The binder covered a surface of L-xylulose reductase where loops bearing lysine, arginine and aspartate met a largely hydrophobic stretch and several neighboring helices. It was a nanobody, modelled as making contact mainly through CDR3, with support from CDR2. All structures and binding effects were computational predictions, not experimental measurements.

Target sequence: MELGLAGRRALVTGAGKGIGRSTVQALHAAGARVVAVSRTQADLDSLVRETQCPGIEPVCVDLGNWEATEKVLSSVGPVDFLVNNAGMALLQPFLEVTKEAFDTSFDVNLRAVMQVSQIIARGLIARGAAGAIVNVSSQASQRAVTNHSVYCSTKGALDMLTKVMALELGPHKIRVNAVNPTVVMTPMGQANWSDPHKAKAMLDRIPLGRFAEVENVVDTILFLLSDRSNMTTGATVPVDGGFLAT

Starting nanobody: QVQLQESGGGLVQAGGSLRLSCAASGRTVRDLHMGWFRQAPGKEREFVATIIAKVRVTYYTDSVKGRFTISRDNAKNTVYLQMNSLKPDDTAVYYCAADDEYLEGFFGEEDYSYWGQGTQVTVSS

Predicted structure:
Amino acid sequence: MELGLAGRRALVTGAGKGIGRSTVQALHAAGARVVAVSRTQADLDSLVRETQCPGIEPVCVDLGNWEATEKVLSSVGPVDFLVNNAGMALLQPFLEVTKEAFDTSFDVNLRAVMQVSQIIARGLIARGAAGAIVNVSSQASQRAVTNHSVYCSTKGALDMLTKVMALELGPHKIRVNAVNPTVVMTPMGQANWSDPHKAKAMLDRIPLGRFAEVENVVDTILFLLSDRSNMTTGATVPVDGGFLAT
Amino acid sequence: QVQLQESGGGLVQAGGSLRLSCAASGRTVRDLHMGWFRQAPGKEREFVATIIAKVRVTYYTDSVKGRFTISRDNAKNTVYLQMNSLKPDDTAVYYCAADDEYLEGFFGEEDYSYWGQGTQVTVSS
Repeated sequence: MELGLAGRRALVTGAGKGIGRSTVQALHAAGARVVAVSRTQADLDSLVRETQCPGIEPVCVDLGNWEATEKVLSSVGPVDFLVNNAGMALLQPFLEVTKEAFDTSFDVNLRAVMQVSQIIARGLIARGAAGAIVNVSSQASQRAVTNHSVYCSTKGALDMLTKVMALELGPHKIRVNAVNPTVVMTPMGQANWSDPHKAKAMLDRIPLGRFAEVENVVDTILFLLSDRSNMTTGATVPVDGGFLAT
Repeated sequence: QVQLQESGGGLVQAGGSLRLSCAASGRTVRDLHMGWFRQAPGKEREFVATIIAKVRVTYYTDSVKGRFTISRDNAKNTVYLQMNSLKPDDTAVYYCAADDEYLEGFFGEEDYSYWGQGTQVTVSS
């Protein structure tokens, strides 16, 4: 099924590693131009080298910094699609959560999503252009996980922000959806879930009996950006092997 | 651009202590996730410890909890790994690693973009 992404321009945050990096590569392979946003210059350099492509425009900025983000991203030019993938997980027992860990997590996982989405949406509206936004959330937005009180809170808030954005931006022909993955087998996911006892406890709750592959999440992201999902907005779409259904 | 230089390795008897240092240049260690990995002969490189940028959050692999302590000295732009109660199984090349991206995991080599050259720690019985 052709997704019609060729010739369009996307912006992807958290583009240096994992789902974000694979999303950049998949969008580029589909013929889109991609603004790849990361705070790590080395990751952006390797991404450009690996794709050997002039269609990927690297942008190095700290999305936790409001002023830097505004300055850099206000000047990137027209963007049709946004993937908000930047995020962090600081794990602390609830009674040991610190103010700094809380604030940093919300700055990145929620406030940055709002700010980048405002920039892109204003540009679309000013041009009278239709667009689509996908927020990378988590199964943790809807299921409590030990030591994840802040992370779960940021992702729960992100799911609600997705709905409000869809409500307010729908009149401007801008669709807004979230993907809610389970544990994803990126290199980071493999390292974090290598303990067989920890992995078994989670896998026992997943009806399909396995963690998601990066491609599973990326395919859903691309579908939600495309016109093939043109009546889908405000959705929180699990990519979790059925985890949240149980 | 981040450059990392480890020091403090050497030969030590079992039960002894060493402190490894990782001096950073190009960026402030406060703004970096800083980790230690190790590679024993014939084994893959494995996670040891990490200290998270800007916050006082640390993580350790289970085999070193209670024995190793990671710390940061912002004035010297250096991260330390204090290794106590050393065992022969701790013999390895120890690598300092750093990253400044917002991450959902800190335990894999792929989580870190900048690496030092390593320092040898040998624990004799």

Numbering ran sequentially along each chain, without an antibody scheme. Each step made replacements in the parent sequence, the best design at that point, and was judged against it.

## Step 1: V55G+Y59L

In CDR2, Val55 rested against target Glu100, and Tyr59 hydrogen-bonded to the backbone of target Leu91. The predicted outcome of V55G+Y59L was a large loss of affinity. No reliable binding arrangement emerged. Removing the valine side chain and the tyrosine hydroxyl together may have deprived CDR2 of its hold.

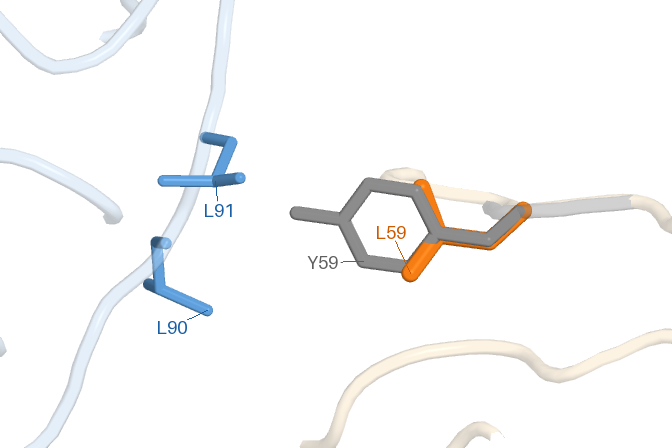
Y59L, overlaid on the parent pose near target Leu90 and Leu91, with the old side chain gray, the new one orange and target residues blue. In every panel, a dashed line is a polar contact in that particular model; the text follows the consensus of the predictions, so the two can differ.

## Step 2: D111N+Y112Q

In CDR3, Asp111 lay against target Met188, while Tyr112 grazed target Lys17. In the predictions, the mutant looked like a setback. Asn111 kept the methionine contact, but Gln112 had no stable partner, and binder Glu104 left target Met88 and Ala89. The tyrosine may have helped shape the loop.

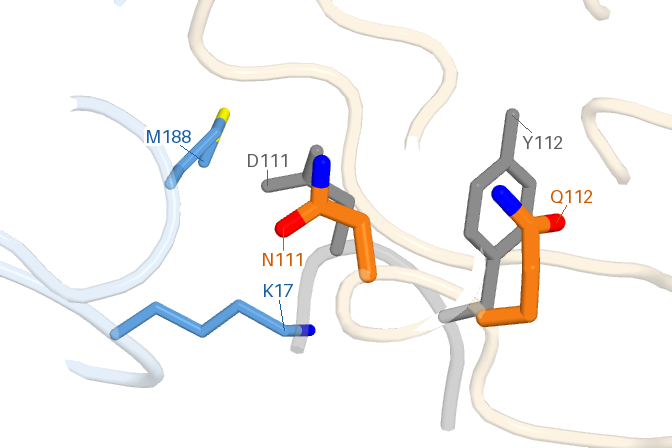
D111N+Y112Q with target Lys17 and Met188.

## Step 3: D100Q+Y112L

Binder Asp100 hydrogen-bonded to target Thr40 and, through its backbone, Arg39; Tyr112 brushed target Lys17. The variant was dropped, as it was predicted to bind worse. Gln100 kept only the backbone bond, Leu112 remained marginal, and the nanobody shifted. Glutamine may have been too long to bond with the threonine.

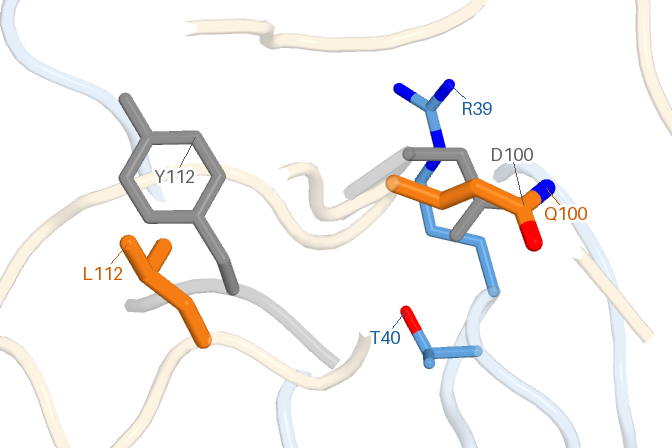
D100Q+Y112L with target Arg39 and Thr40.

## Step 4: F106N+Y114L

Two CDR3 rings, Phe106 and Tyr114, contacted target Leu90 and Ala42, respectively. Predicted binding was diminished by their replacement. Neither new residue held a steady contact, and binder Asp100 and Glu101 lost hydrogen bonds. The smaller side chains probably could not reach the surfaces that the rings had covered.

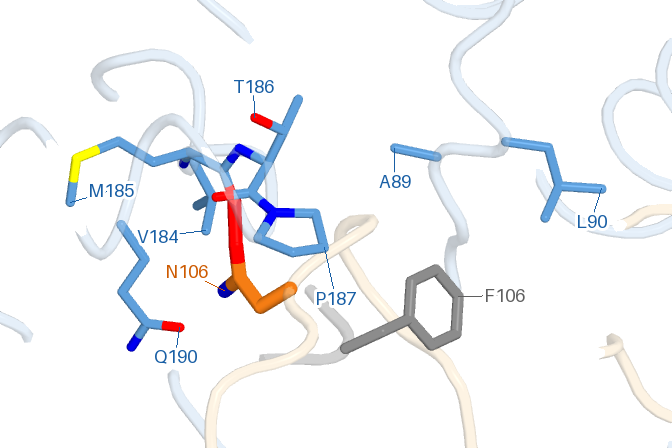
F106N with target Ala89, Leu90 and Pro187.

## Step 5: D99P+E101T

Binder Asp99 formed a salt bridge with target Lys17, close to the like-charged target Asp43, while binder Glu101 hydrogen-bonded to target Ser38, Arg39 and Thr40. For this pair, the computed outcome was a large loss of affinity. The nanobody could not be placed with confidence. Both charges were gone, and proline may also have distorted the base of CDR3.

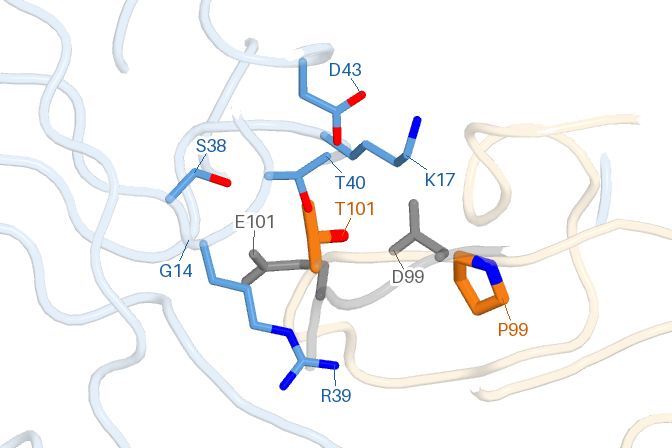
D99P+E101T with target Lys17, Ser38, Arg39 and Thr40.

## Step 6: Y112H+Y114H

Binder Tyr112 lightly touched target Lys17, and Tyr114 sat against target Ala42. The double histidine mutant looked worse in predicted binding. Neither histidine engaged the target steadily, and binder Glu104 lost its contacts with target Tyr151. The smaller, more polar rings may have supported the loop less well.

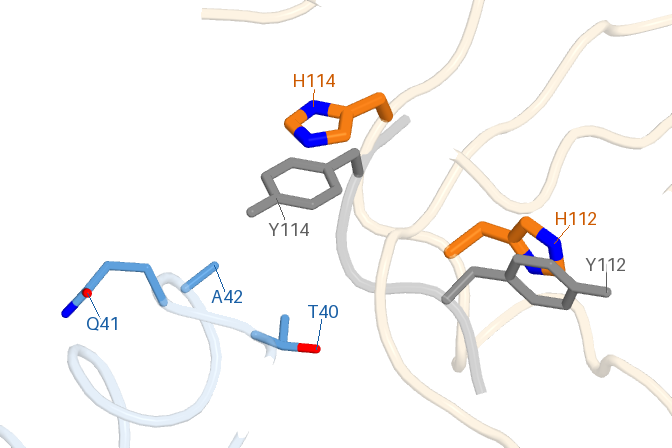
Y112H+Y114H with target Thr40, Gln41 and Ala42.

## Step 7: D99S+F107Y

Binder Asp99 paired with target Lys17, and Phe107 lay against target Asn192. This variant was discarded, with far weaker binding predicted. Tyr107 retained the asparagine contact, whereas Ser99 scarcely reached the lysine. Loss of the salt bridge was a plausible cause, although the replacements were not separated.

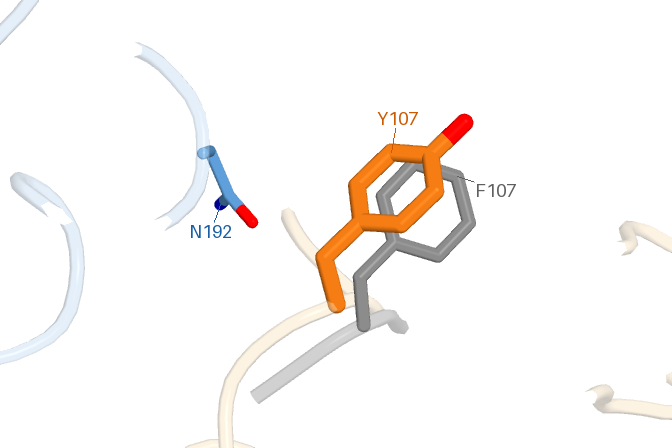
F107Y with target Asn192.

## Step 8: F106T+F107S

The adjacent binder residues Phe106 and Phe107 covered target Leu90 and Asn192. Modelled binding was reduced by replacing both. Neither small polar side chain found a lasting partner, the nanobody moved, and binder Tyr102 lost its hydrogen bond to target Asp62. The rings may have helped hold CDR3 in position.

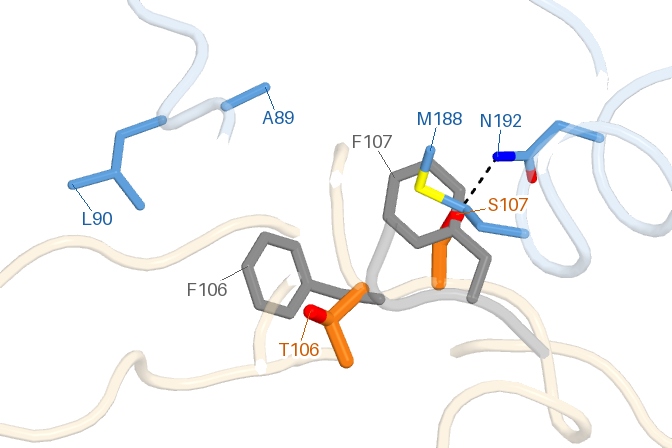
F106T+F107S with target Leu90, Met188 and Asn192.

## Step 9: D100N+F106I

Binder Asp100 bonded to target Arg39 and Thr40, and Phe106 leaned on target Leu90. The predicted outcome was a loss of affinity. Asn100 gained a bond to the arginine backbone but lost the one to the threonine, while Ile106 made no persistent contact. Hydrophobicity alone seemed insufficient to preserve the contact at position 106.

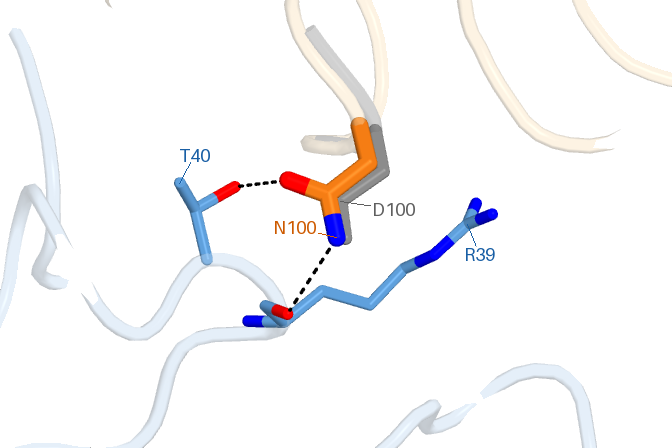
D100N with target Arg39 and Thr40.

## Step 10: F107Y+Y112L

Binder Phe107 met target Asn192, and Tyr112 skimmed target Lys17. In the model, this mutant looked like a step backward. Tyr107 only grazed target Met188, Leu112 had no stable contact, and binder Phe106 left target Leu90. Every pair replacing Tyr112 had fared worse, suggesting a structural role that its faint target contact did not explain.

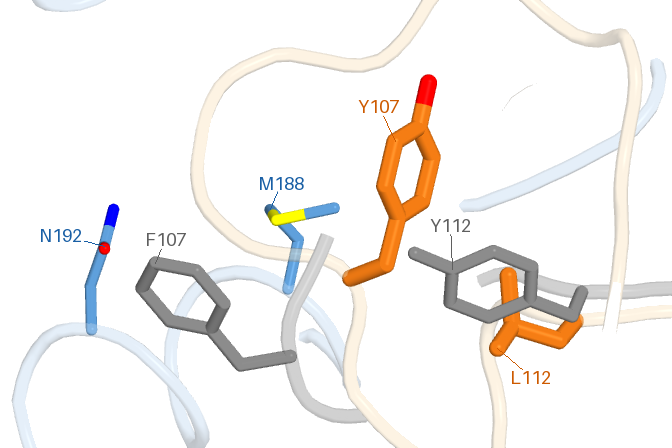
F107Y+Y112L with target Met188 and Asn192.

## Step 11: L103Q+G105N

Binder Leu103 touched target Lys17 and shared a backbone hydrogen bond with target Ala89; Gly105 hardly reached target Met188 and Asn192. The variant was predicted to bind better and was kept as the new parent sequence. Gln103 preserved the leucine's contacts and added a backbone bond to target Gly87, while Asn105 settled against target Met188. Closer backbone pairing, the added side chain, or both may have contributed.

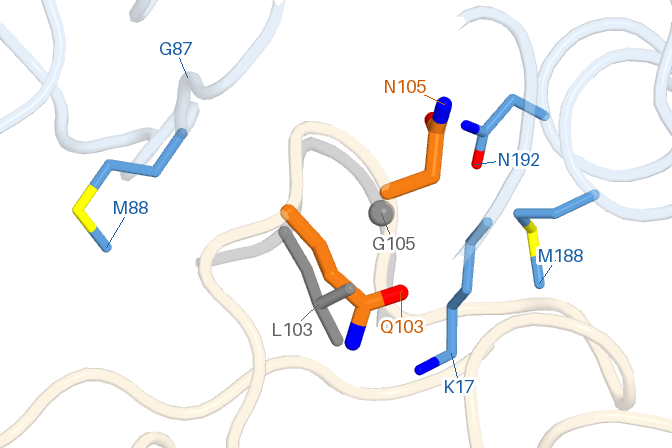
L103Q+G105N with target Lys17, Gly87 and Met188.

## Step 12: V57I+F106Y

Val57 in CDR2 contacted target Gln92, and binder Phe106 contacted target Leu90. Predicted binding was essentially unaffected, so the parent sequence was retained. Ile57 additionally reached target Leu90, but Tyr106 only brushed target Met88, Ala89 and Leu90. Small gains and losses may have cancelled.

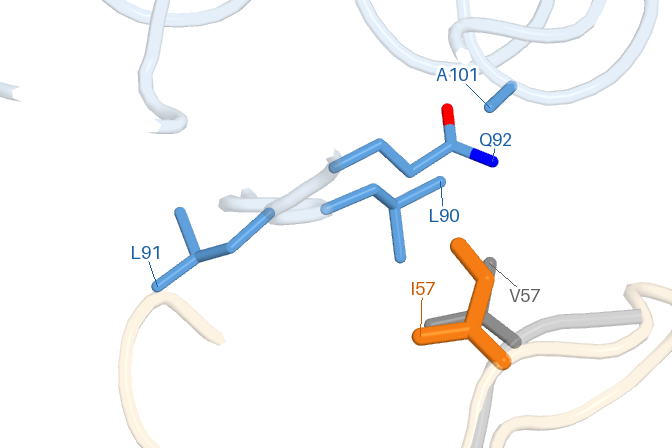
V57I with target Leu90 and Gln92.

## Step 13: Y102H+D111N

Binder Tyr102 hydrogen-bonded to target Arg39 and Asp62 and nestled against target Gly64, Met88 and Val108. Binder Asp111 now only grazed target Lys17 and Met188. The predicted outcome was little change in affinity, and the pair was not adopted. His102 kept the aspartate bond and much of the packing, suggesting that another polar ring could serve; Asn111 stayed peripheral.

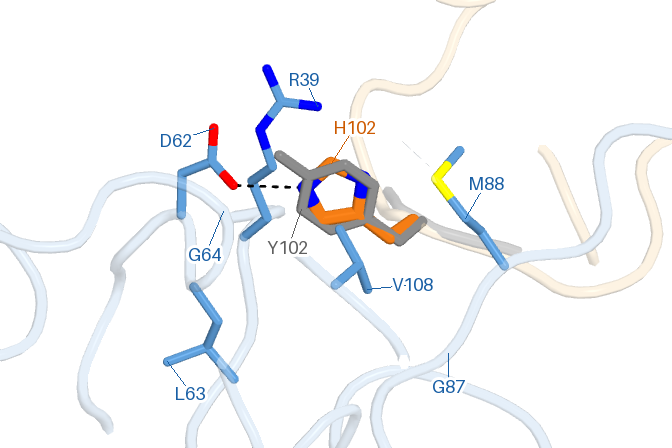
Y102H with target Arg39, Asp62, Met88 and Val108.

## Step 14: D99W+Y102L

Binder Asp99 supplied the salt bridge to target Lys17, and Tyr102 sat among target Arg39, Asp62 and Met88. The mutant looked like a severe setback in predicted binding. No dependable complex was obtained. Tryptophan could not pair charges and leucine's side chain could not hydrogen-bond, so two anchors may have been lost together.

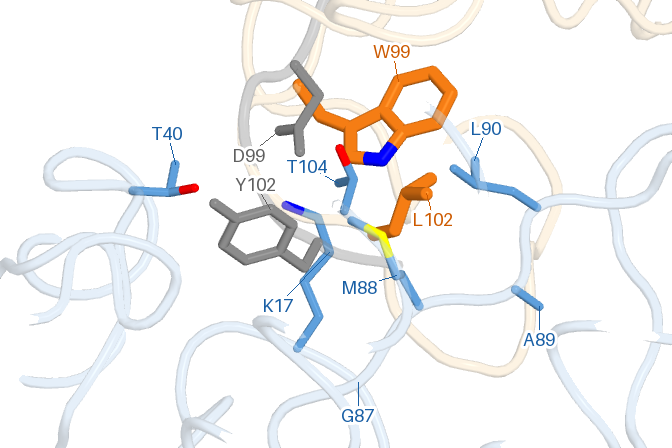
D99W+Y102L with target Lys17, Thr40 and Met88.

## Step 15: D100S+E101D

Binder Asp100 hydrogen-bonded to target Arg39 and Thr40, and binder Glu101 to target Ser38 and the Arg39 backbone. The variant was kept, with stronger binding predicted, and became the parent sequence. Both new residues preserved those bonds and added backbone bonds to target Thr40, which binder Asp99 now also engaged. Shorter side chains may have let the loop sit closer, despite bringing Asp101 near the like charge of target Asp43.

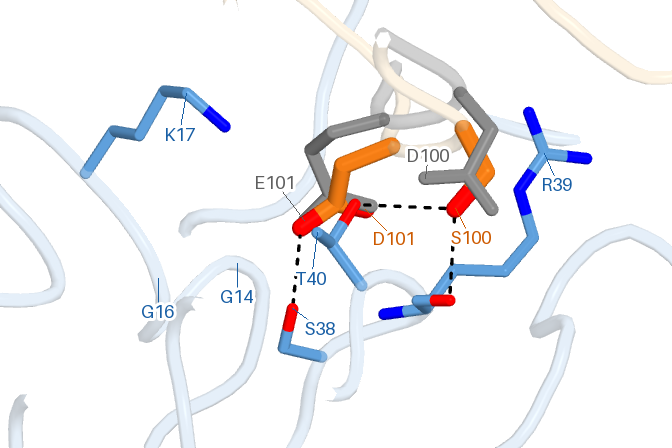
D100S+E101D with target Ser38, Arg39 and Thr40.

## Step 16: H33N+F106Y

His33 in CDR1 had no consistent target contact, and binder Phe106 rested on target Leu90. Predicted binding was enhanced by this pair, which was carried into the parent sequence. Tyr106 hydrogen-bonded to the backbone of target Ala89, while Asn33 still lacked a steady partner. The new bond may have helped, but F106Y had brought no gain alongside V57I, so an indirect contribution from H33N remained possible.

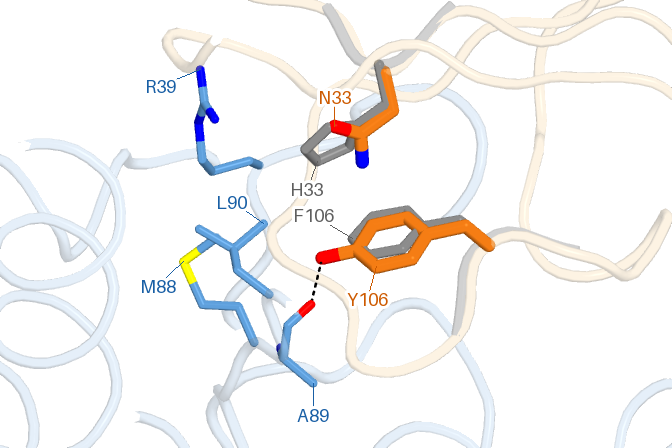
H33N+F106Y with target Arg39, Ala89 and Leu90.

## Step 17: Y106F+E110D

Binder Tyr106 bonded to the backbone of target Ala89, and Glu110 made glancing contact with target Lys17 and Pro187. The predicted outcome was a loss of affinity, leaving the parent sequence unchanged. Phe106 returned to target Leu90 without the hydrogen bond, and Asp110 lay against target Pro187. This was consistent with a useful tyrosine hydroxyl, although E110D could have shared responsibility.

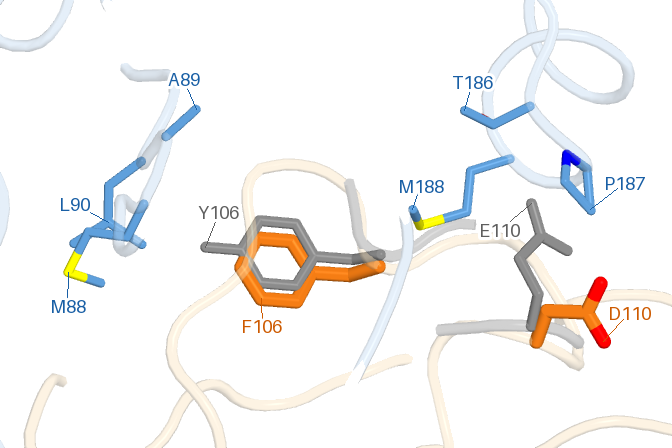
Y106F+E110D with target Ala89, Leu90 and Pro187.

## Final design and target preferences

The best design carried H33N+D100S+E101D+L103Q+G105N+F106Y, from steps 11, 15 and 16. It was predicted to bind far better than the starting nanobody, with a confidently modelled interface.

Final nanobody: QVQLQESGGGLVQAGGSLRLSCAASGRTVRDLNMGWFRQAPGKEREFVATIIAKVRVTYYTDSVKGRFTISRDNAKNTVYLQMNSLKPDDTAVYYCAADSDYQENYFGEEDYSYWGQGTQVTVSS

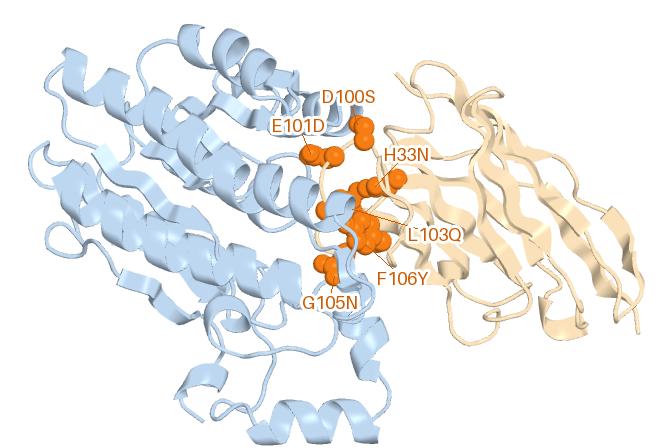
The final complex, with the target pale blue, the binder pale orange and side chains differing from the start as orange spheres.

The predictions favored an interface carried by binder positions 99 to 107, although paired replacements made each individual preference an inference. Asp99 supplied a negative charge for target Lys17, and every variant lacking it fared far worse. Short polar residues at binder positions 100 and 101 suited target Ser38, Arg39 and Thr40. Binder position 102 favored a hydrogen-bonding ring, tyrosine or histidine, facing target Asp62.

Further along the binder, Gln103 paired its backbone with target Ala89, although its bond to target Gly87 did not persist. Binder Glu104, never replaced, engaged target Tyr151 and Lys155. Binder Asn105 and Phe107 covered target Met188, and position 106 favored an aromatic ring, with tyrosine preferred in the final setting. CDR2 supported this arrangement through Ile52 and Val55 on target Leu90, and Tyr59 on target Leu91.

The predictions disfavored pairs that removed binder Asp99, put an amide side chain at position 100, stripped the ring from 106, replaced Phe107, Tyr112 or Tyr114, or trimmed Val55 and Tyr59 together. They favored retaining these charged and aromatic supports while using polar residues in CDR3 to fit the target's loops closely.